# Mutational analysis of a minibinder against an Actinomycetes HIT domain protein

The target is a HIT domain-containing protein from Actinomycetes.

Target sequence: MWTGDTGTPAGSAMILPRAHRTTVFDLTSREWISTKGLLRRMKDLIAADHAPQGWNVGWNVGPVGGQSVFHAHCHLVPRYAAEPLAGRGIRHWIKDPANRPAARTV

Starting binder sequence: SIKKKEKRLDRLSKKFLKKLKKSKNKNARALYREIAKSDPKGHELLVEAFEFFPGNSKDTEEIKELTAEIAAVLEADEDEDEDEDQ

Predicted complex (target, then binder):
């Protein structure tokens, strides 16, 4: 069972600061420390309920980096061995030949 | 516009945390406890955990609705101060 209502793997979540910070680089130290703690706690909570075999954790920064909402948010994405693209991470489509030479524009 | 966004998110976040704390769903209550451990004053972080609650009880539907409202606030105010909210 792959798809939740958002088209992401079951158990996906986001953590974000209450204050408006545009990117992860704008988090205060306290926000950063709190995010790290909550990531670990949520990972354990999700793992107990969904039993994923892997994870992606990350932020998109700026439109070129795929950020479509300009309030910093950390994706916590459980991954499952049954996924058709299991084993593919962020570099999969970055290294796709179709992405050449789009890296020159930003 | 950023201050309006933060006020709306603060209101929704408080409702979200209250619903988690009092939920009949054990995963919702567990999520509340983990948020409280990491952000005990409730001032630093928001959590959007739409896919965390695959159940379909009335209780979890309300939590999902609050999550969707939070997402909508984040998206609606990104463009500037076109804020026609209230």
């Amino acid at each position: 069972m792959w798809t939740g209502d958002t088209g992401t793997p079951a158990g996906s979540a986001m953590i974000l600061p209450r204050a408006h910070r545009t990117t992860v680089f704008d988090l205060t130290s306290r926000e950063w420390i709190s995010t790290k703690g909550l990531l670990r706690r949520m990972k354990d909570l999700i793992a107990a309920d969904h039993a994923p075999q892997g994870w992606n954790v990350g932020w998109n920064v700026g439109p070129v980096g795929g950020q479509s909402v300009f309030h910093a948010h950390c994706h916590l994405v459980p991954r499952y061995a049954a996924e058709p693209l299991a084993g593919r991470g962020i570099r999969h489509w970055i290294k796709d030949p179709a992405n050449r030479p789009a890296a020159r524009t930003v | 516009s950023i201050k309006k966004k933060e006020k709306r998110l603060d209101r929704l976040s408080k409702k979200f945390l209250k619903k988690l704390k009092k939920s009949k769903n054990k995963n919702a209550r567990a999520l509340y406890r983990e948020i409280a451990k990491s952000d005990p004053k409730g001032h630093e972080l928001l959590v959007e955990a739409f896919e965390f609650f695959p159940g379909n009880s009335k209780d979890t539907e309300e939590i999902k609705e609050l999550t969707a409202e939070i997402a909508a606030v984040l998206e609606a105010d990104e463009d500037e101060d076109e804020d026609e909210d209230q």

Changes in binding reflect how a structure prediction model rates each variant's interface, so structures and outcomes alike are computed, not measured.

## K5L

The starting binder is the first template. Its Lys5, in helix 1, grazes target Phe70 and His71. With leucine here, predicted binding is reduced, and lysine stays. The variant cannot be placed reliably on the target, and the faint original contacts do not explain the loss.

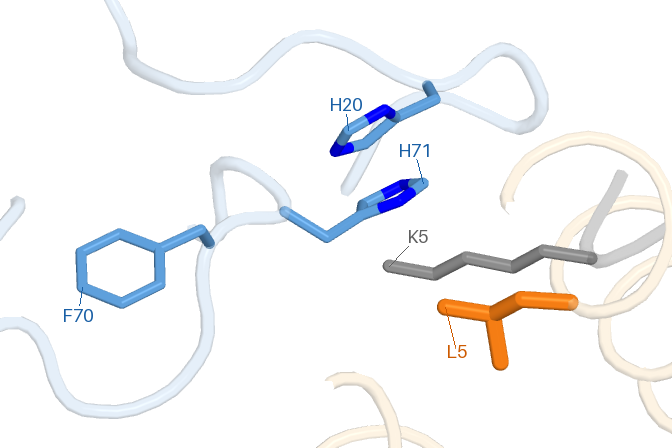
K5L near target His20, Phe70 and His71, with the old side chain in gray, the new one in orange and target residues in blue. The close-ups each come from a single predicted structure, whose polar contacts are dashed; the text follows the consensus of the predictions, so the two can differ.

## L31V

Binder Leu31, in helix 2, rests against target Met42 and Leu45. Shortening it to valine leaves predicted binding essentially unchanged, and the template keeps leucine. Valine still reaches Met42 but not Leu45, suggesting that a smaller nonpolar contact is enough here.

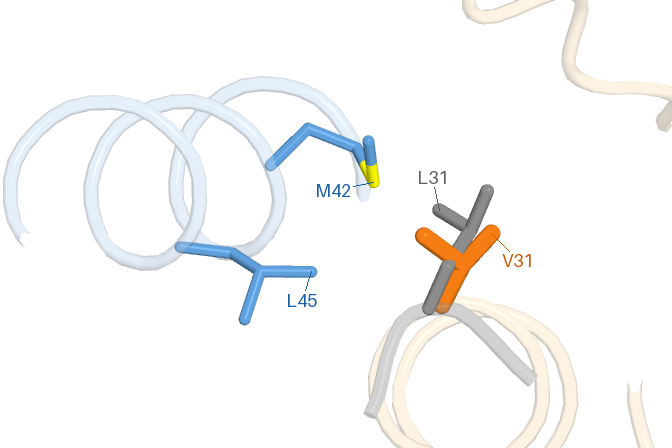
L31V beside target Met42 and Leu45.

## L31E

The same leucine, facing target Met42 and Leu45, now becomes glutamate. Predicted binding is reduced, and the mutation is dropped. No dependable complex emerges, but because valine is tolerated, the likely cost is a charge placed against two hydrophobic side chains.

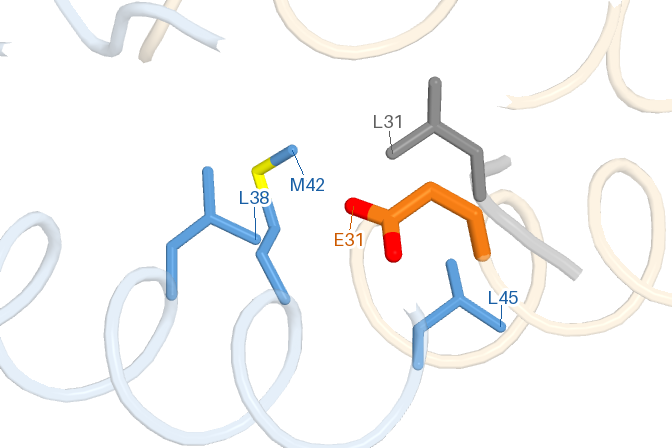
L31E laid onto the template's pose, with target Leu38, Met42 and Leu45.

## L46W

Leu46, in the binder's strand, forms a backbone hydrogen bond with target Leu16 and lies against Leu16 and Arg18. Tryptophan reduces predicted binding and is not kept. The variant's placement is uncertain, though the indole ring may be too bulky where the strands meet.

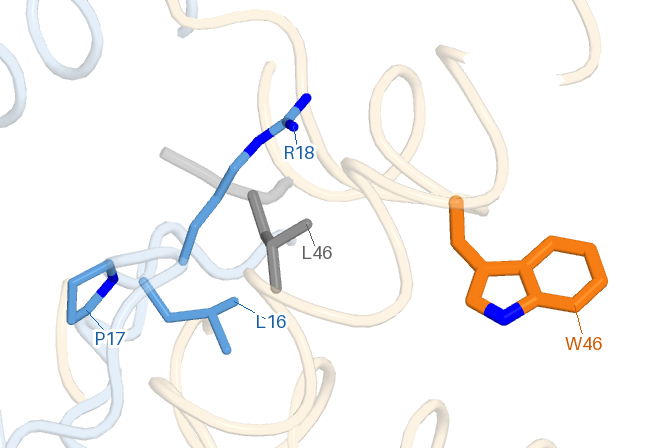
L46W superimposed on the template's pose, near target Leu16, Pro17 and Arg18.

## I2W, E34W and E48W

Binder Ile2, in helix 1, contacts target His20; Glu34, in helix 2, forms a salt bridge with target Arg41; and Glu48, in the strand, pairs with target Met14. When all three become tryptophan, predicted binding is about the same, and the template stands. Without a trustworthy structure, neutral mutations cannot be distinguished from gains and losses that cancel.

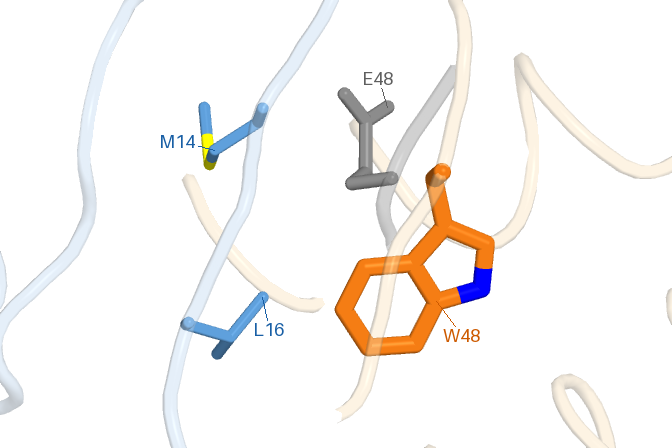
E48W with target Met14 and Leu16.

## E44N, L46V and E48D

In the binder's strand, Glu44, Leu46 and Glu48 pair with the backbones of target Arg18, Leu16 and Met14, respectively, and Glu44 also touches target Arg30. Predicted binding is improved by the combined mutations, and this variant becomes the template.

Asn44 nestles against target Ile15, Leu16 and Leu38 and hydrogen-bonds to Ser34, Thr35 and the backbone of Glu31. Val46 meets target Leu38 and Met42, while Asp48 only brushes target Ser12 and Met14. Binder His43 takes over the pairing with Arg18, implying that the strand slips by one residue. A small amide that can both donate and accept hydrogen bonds plausibly suits the space between the target's strand and helix, although no single mutation can be credited.

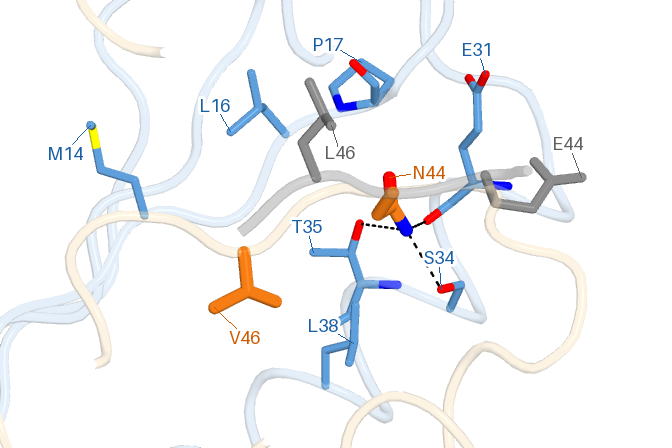
E44N and L46V among target Met14, Leu16, Pro17, Glu31, Ser34, Thr35 and Leu38.

## L31F and D48E

Binder Leu31 contacts target Met42 and Leu45, and Asp48 lies at the edge of target Ser12 and Met14. Enlarging both reduces predicted binding, so neither mutation is retained. Phe31 keeps the same partners, Glu48 reaches target Ala13, and binder Ala49 gains a backbone bond to target Ser12. These contacts do not account for the decline.

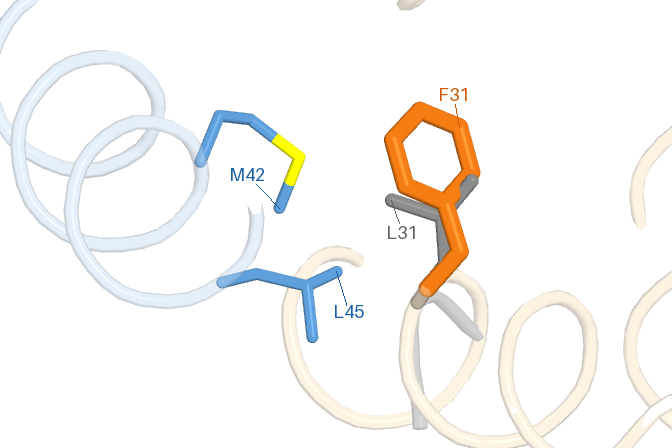
L31F against target Met42 and Leu45.

## I35V

Ile35, in binder helix 2, makes only marginal contact with target Leu38. With valine, predicted binding is greatly reduced, and isoleucine stays. The model finds no reliable arrangement for the complex. The missing methyl group may matter to the binder's own packing, since the direct contact seems too slight to explain the loss.

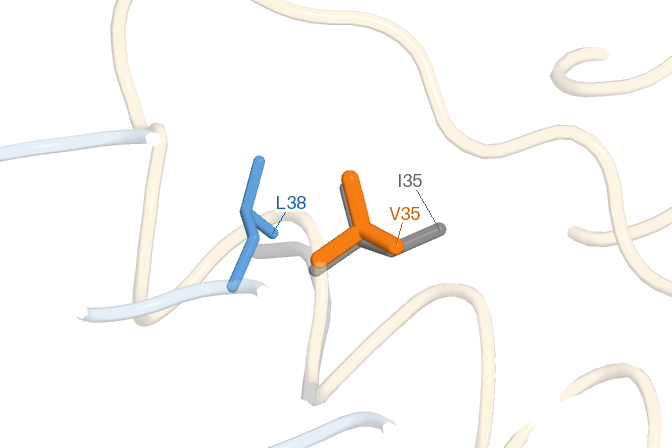
I35V next to target Leu38.

## F50P

Phe50 sits in the loop after the binder's strand and has no consistent target contact. Proline sharply reduces predicted binding, and the template is left as it is. The variant has no well-defined bound position, and no interface contact explains the result.

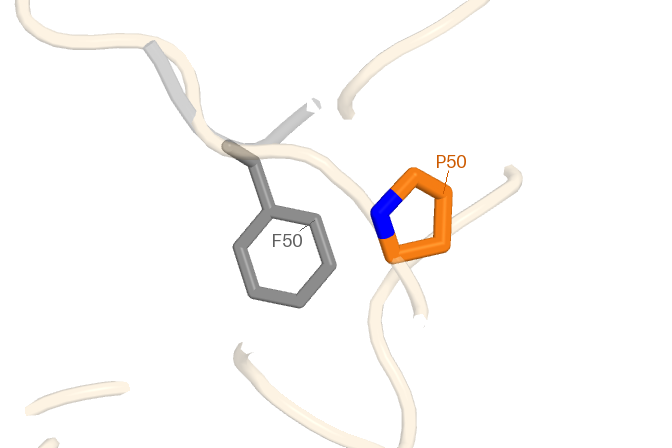
F50P laid onto the template's pose, with no target residue near enough to draw.

## S38A and F50P

Ser38, in binder helix 2, touches target Leu38 and hydrogen-bonds to target Arg41, while binder Phe50 has no steady partner on the target. Predicted binding is greatly improved, and both mutations enter the template.

Ala38 fits against target Gly37 and Leu38, and Pro50 makes no lasting contact. Binder Glu34 also gains target Leu45, and binder Ala49 pairs with the backbone of target Ser12. A small nonpolar side chain probably suits the close approach to a helix at glycine. Comparison with F50P alone points to Ala38 as the difference, but does not show whether proline helps once alanine is present.

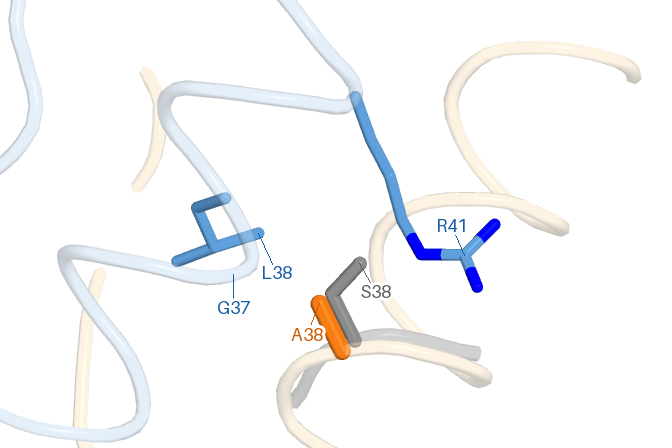
S38A facing target Gly37, Leu38 and Arg41.

## L74E

Leu74, in binder helix 3, lies against target Leu16 and His71. Glutamate brings a large reduction in predicted binding and is discarded. The binder shifts: Glu74 hydrogen-bonds to target His20, while binder Ile2 and Glu6 lose their contacts with that histidine. A carboxylate is probably a poor replacement for the nonpolar cover over Leu16.

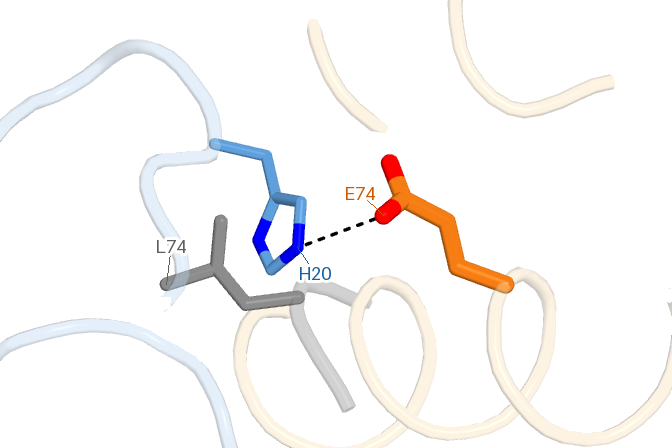
L74E near target His20, with the old binder laid onto the new pose.

## E34Y and D81Q

Binder Glu34 forms a salt bridge with target Arg41 and touches target Leu45, whereas Asp81, in binder helix 3, has no regular target partner. Predicted binding is much reduced in the double variant, which is set aside. Its bound structure is uncertain. Loss of the salt bridge is a possible cause, but D81Q is not tested separately, and the earlier variant containing E34W lacks the same charge without a net penalty.

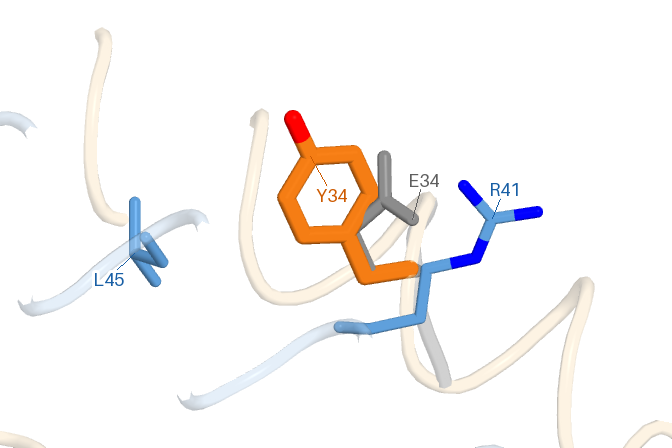
E34Y alongside target Arg41 and Leu45.

## N44K and L74S

Binder Asn44 hydrogen-bonds to target Glu31, Ser34 and Thr35, and binder Leu74 covers target Leu16 and His71. Replacing them with lysine and serine strongly reduces predicted binding, so both original residues remain. No credible complex is obtained. Lysine may fit the enclosed asparagine site poorly, and serine removes nonpolar surface; either could be responsible.

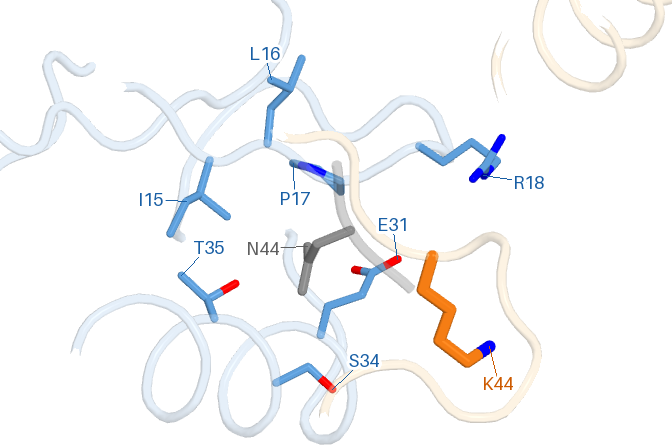
N44K amid target Ile15 through Arg18, Glu31, Ser34 and Thr35.

## L74A

This mutation trims binder Leu74, the partner of target Leu16 and His71, to a methyl side chain. Predicted binding is greatly reduced, and leucine is retained. Ala74 still touches His71 but no longer reaches Leu16. Together with the glutamate and serine variants, this suggests that the position needs both hydrophobicity and length.

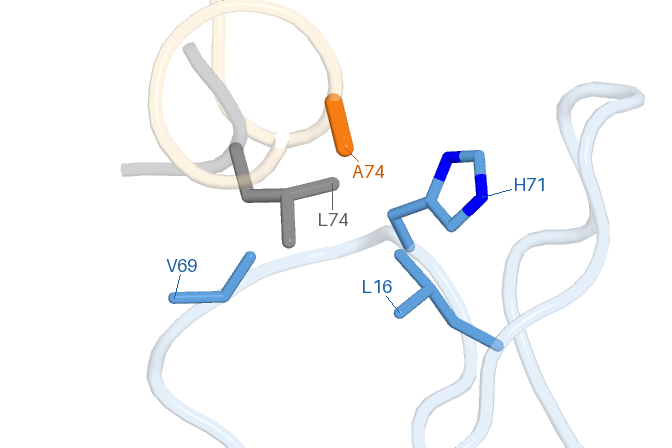
L74A with target Leu16, Val69 and His71.

## A30Y

Ala30, in binder helix 2, just reaches target Leu45. With tyrosine, predicted binding is steeply reduced, and the template keeps alanine. The ring lies on Leu45, but binder Asn27 loses its hydrogen bond to target Asp49. The added bulk may hold this end of the helix away from its polar partner.

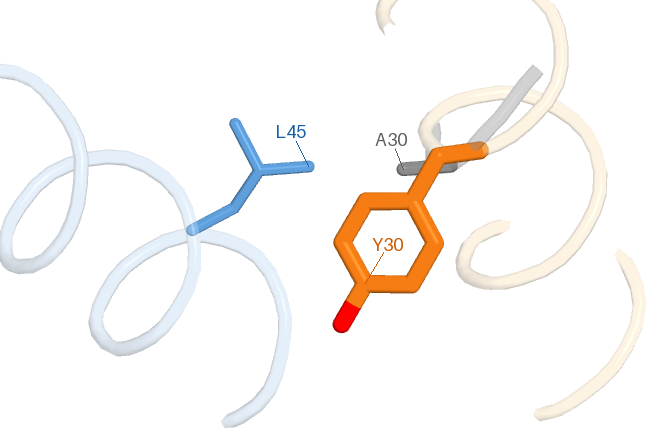
A30Y beside target Leu45.

## D48L

Asp48, in the binder's strand, makes glancing contacts with target Ser12, Ala13 and Met42. Leucine improves predicted binding and is carried forward in the template. It settles against Ala13, and this largely nonpolar patch probably prefers a hydrocarbon to a carboxylate. Glutamate also reaches Ala13 in an earlier variant, so reach alone may not suffice, although L31F confounds that comparison.

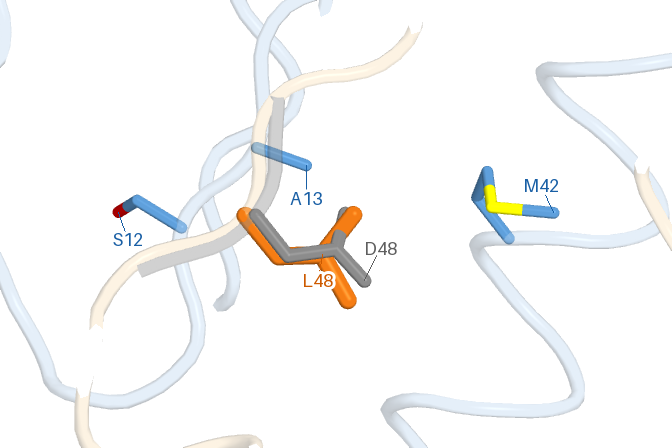
D48L near target Ser12, Ala13 and Met42.

## N27E

Asn27, in binder helix 2, hydrogen-bonds to target Asp49. Predicted binding is reduced with glutamate, and asparagine stays. Glu27 has no persistent target contact, and binder Lys5 also loses its contact with target His71. A charged glutamate cannot donate the hydrogen bond and is likely repelled by Asp49.

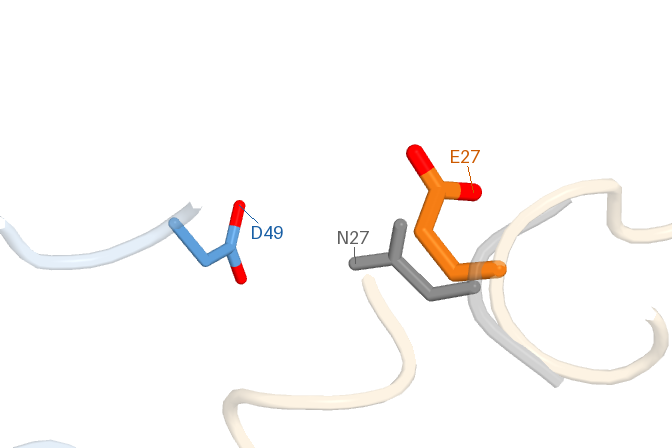
N27E with target Asp49.

## N44E and F52W

Binder Asn44 sits between the target's strand and helix, bonded to Glu31, Ser34 and Thr35, while Phe52, in a binder loop, contacts target Leu45. The two mutations together reduce predicted binding and are not adopted.

Glu44 forms a salt bridge with target Arg30, keeps a bond to Ser34 and resumes its original backbone pairing with target Arg18, but gives up the enclosed site. Trp52 touches target Leu45 and Ile46. The return toward the starting strand alignment may cost more than the salt bridge supplies, though an effect of tryptophan cannot be excluded.

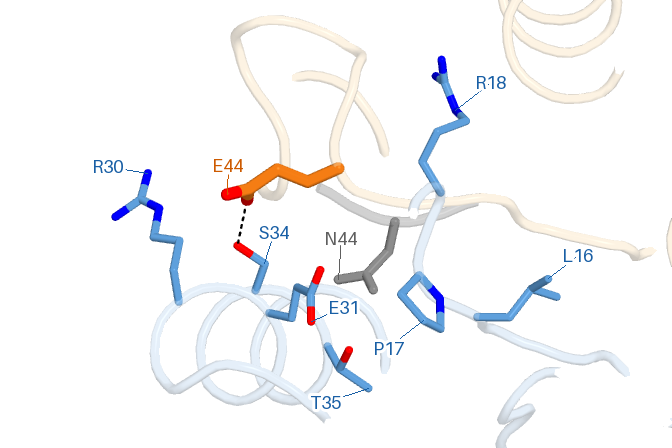
N44E among target Leu16, Pro17, Arg18, Arg30, Glu31, Ser34 and Thr35.

## Final design: S38A, E44N, L46V, E48L and F50P

The best design is the template that follows D48L. Its modelled interface is confident, and its predicted binding is greatly improved over the start.

Final sequence: SIKKKEKRLDRLSKKFLKKLKKSKNKNARALYREIAKADPKGHNLVVLAPEFFPGNSKDTEEIKELTAEIAAVLEADEDEDEDEDQ

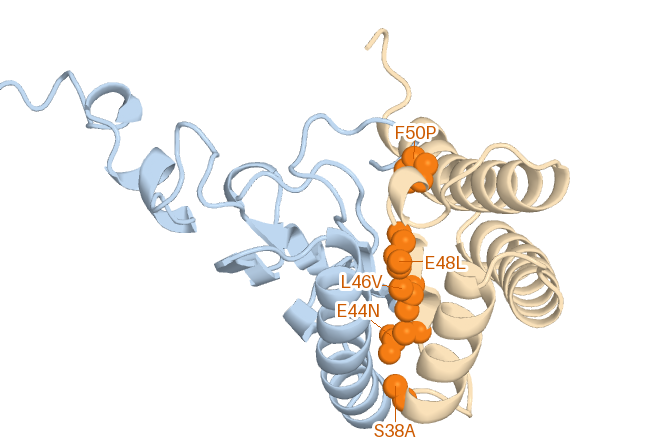
The final complex, with the target in pale blue, the binder in pale orange and side chains that differ from the start as orange spheres.

## What the target wants from a binder

The predictions favor a binder strand running along the target's strand, with binder residues 43, 45, 47 and 49 pairing with the backbones of target Arg18, Leu16, Met14 and Ser12. In the preferred combination, the intervening binder side chains are a small amide at 44 for target Ser34 and Thr35, valine at 46 for target Leu38 and Met42, and leucine at 48 for target Ala13.

Along binder helix 2, they favor a hydrogen-bond donor at 27 for target Asp49, small residues at 30 and 38, an aliphatic residue at 31 and isoleucine at 35. Binder Glu34 complements target Arg41, although its individual value is unresolved. In binder helix 3, position 74 calls for a leucine-sized hydrophobic group that spans target Leu16 and His71. In helix 1, lysine is preferred to leucine at 5, where it hydrogen-bonds to target His20 and His71 in the final model.

The predictions argue against acidic residues at binder positions 27, 31 and 74, large aromatic rings at 30 and 46, and shorter side chains at 35 and 74. Context also matters: Pro50 is strongly disfavored alone, yet belongs to the best design alongside Ala38.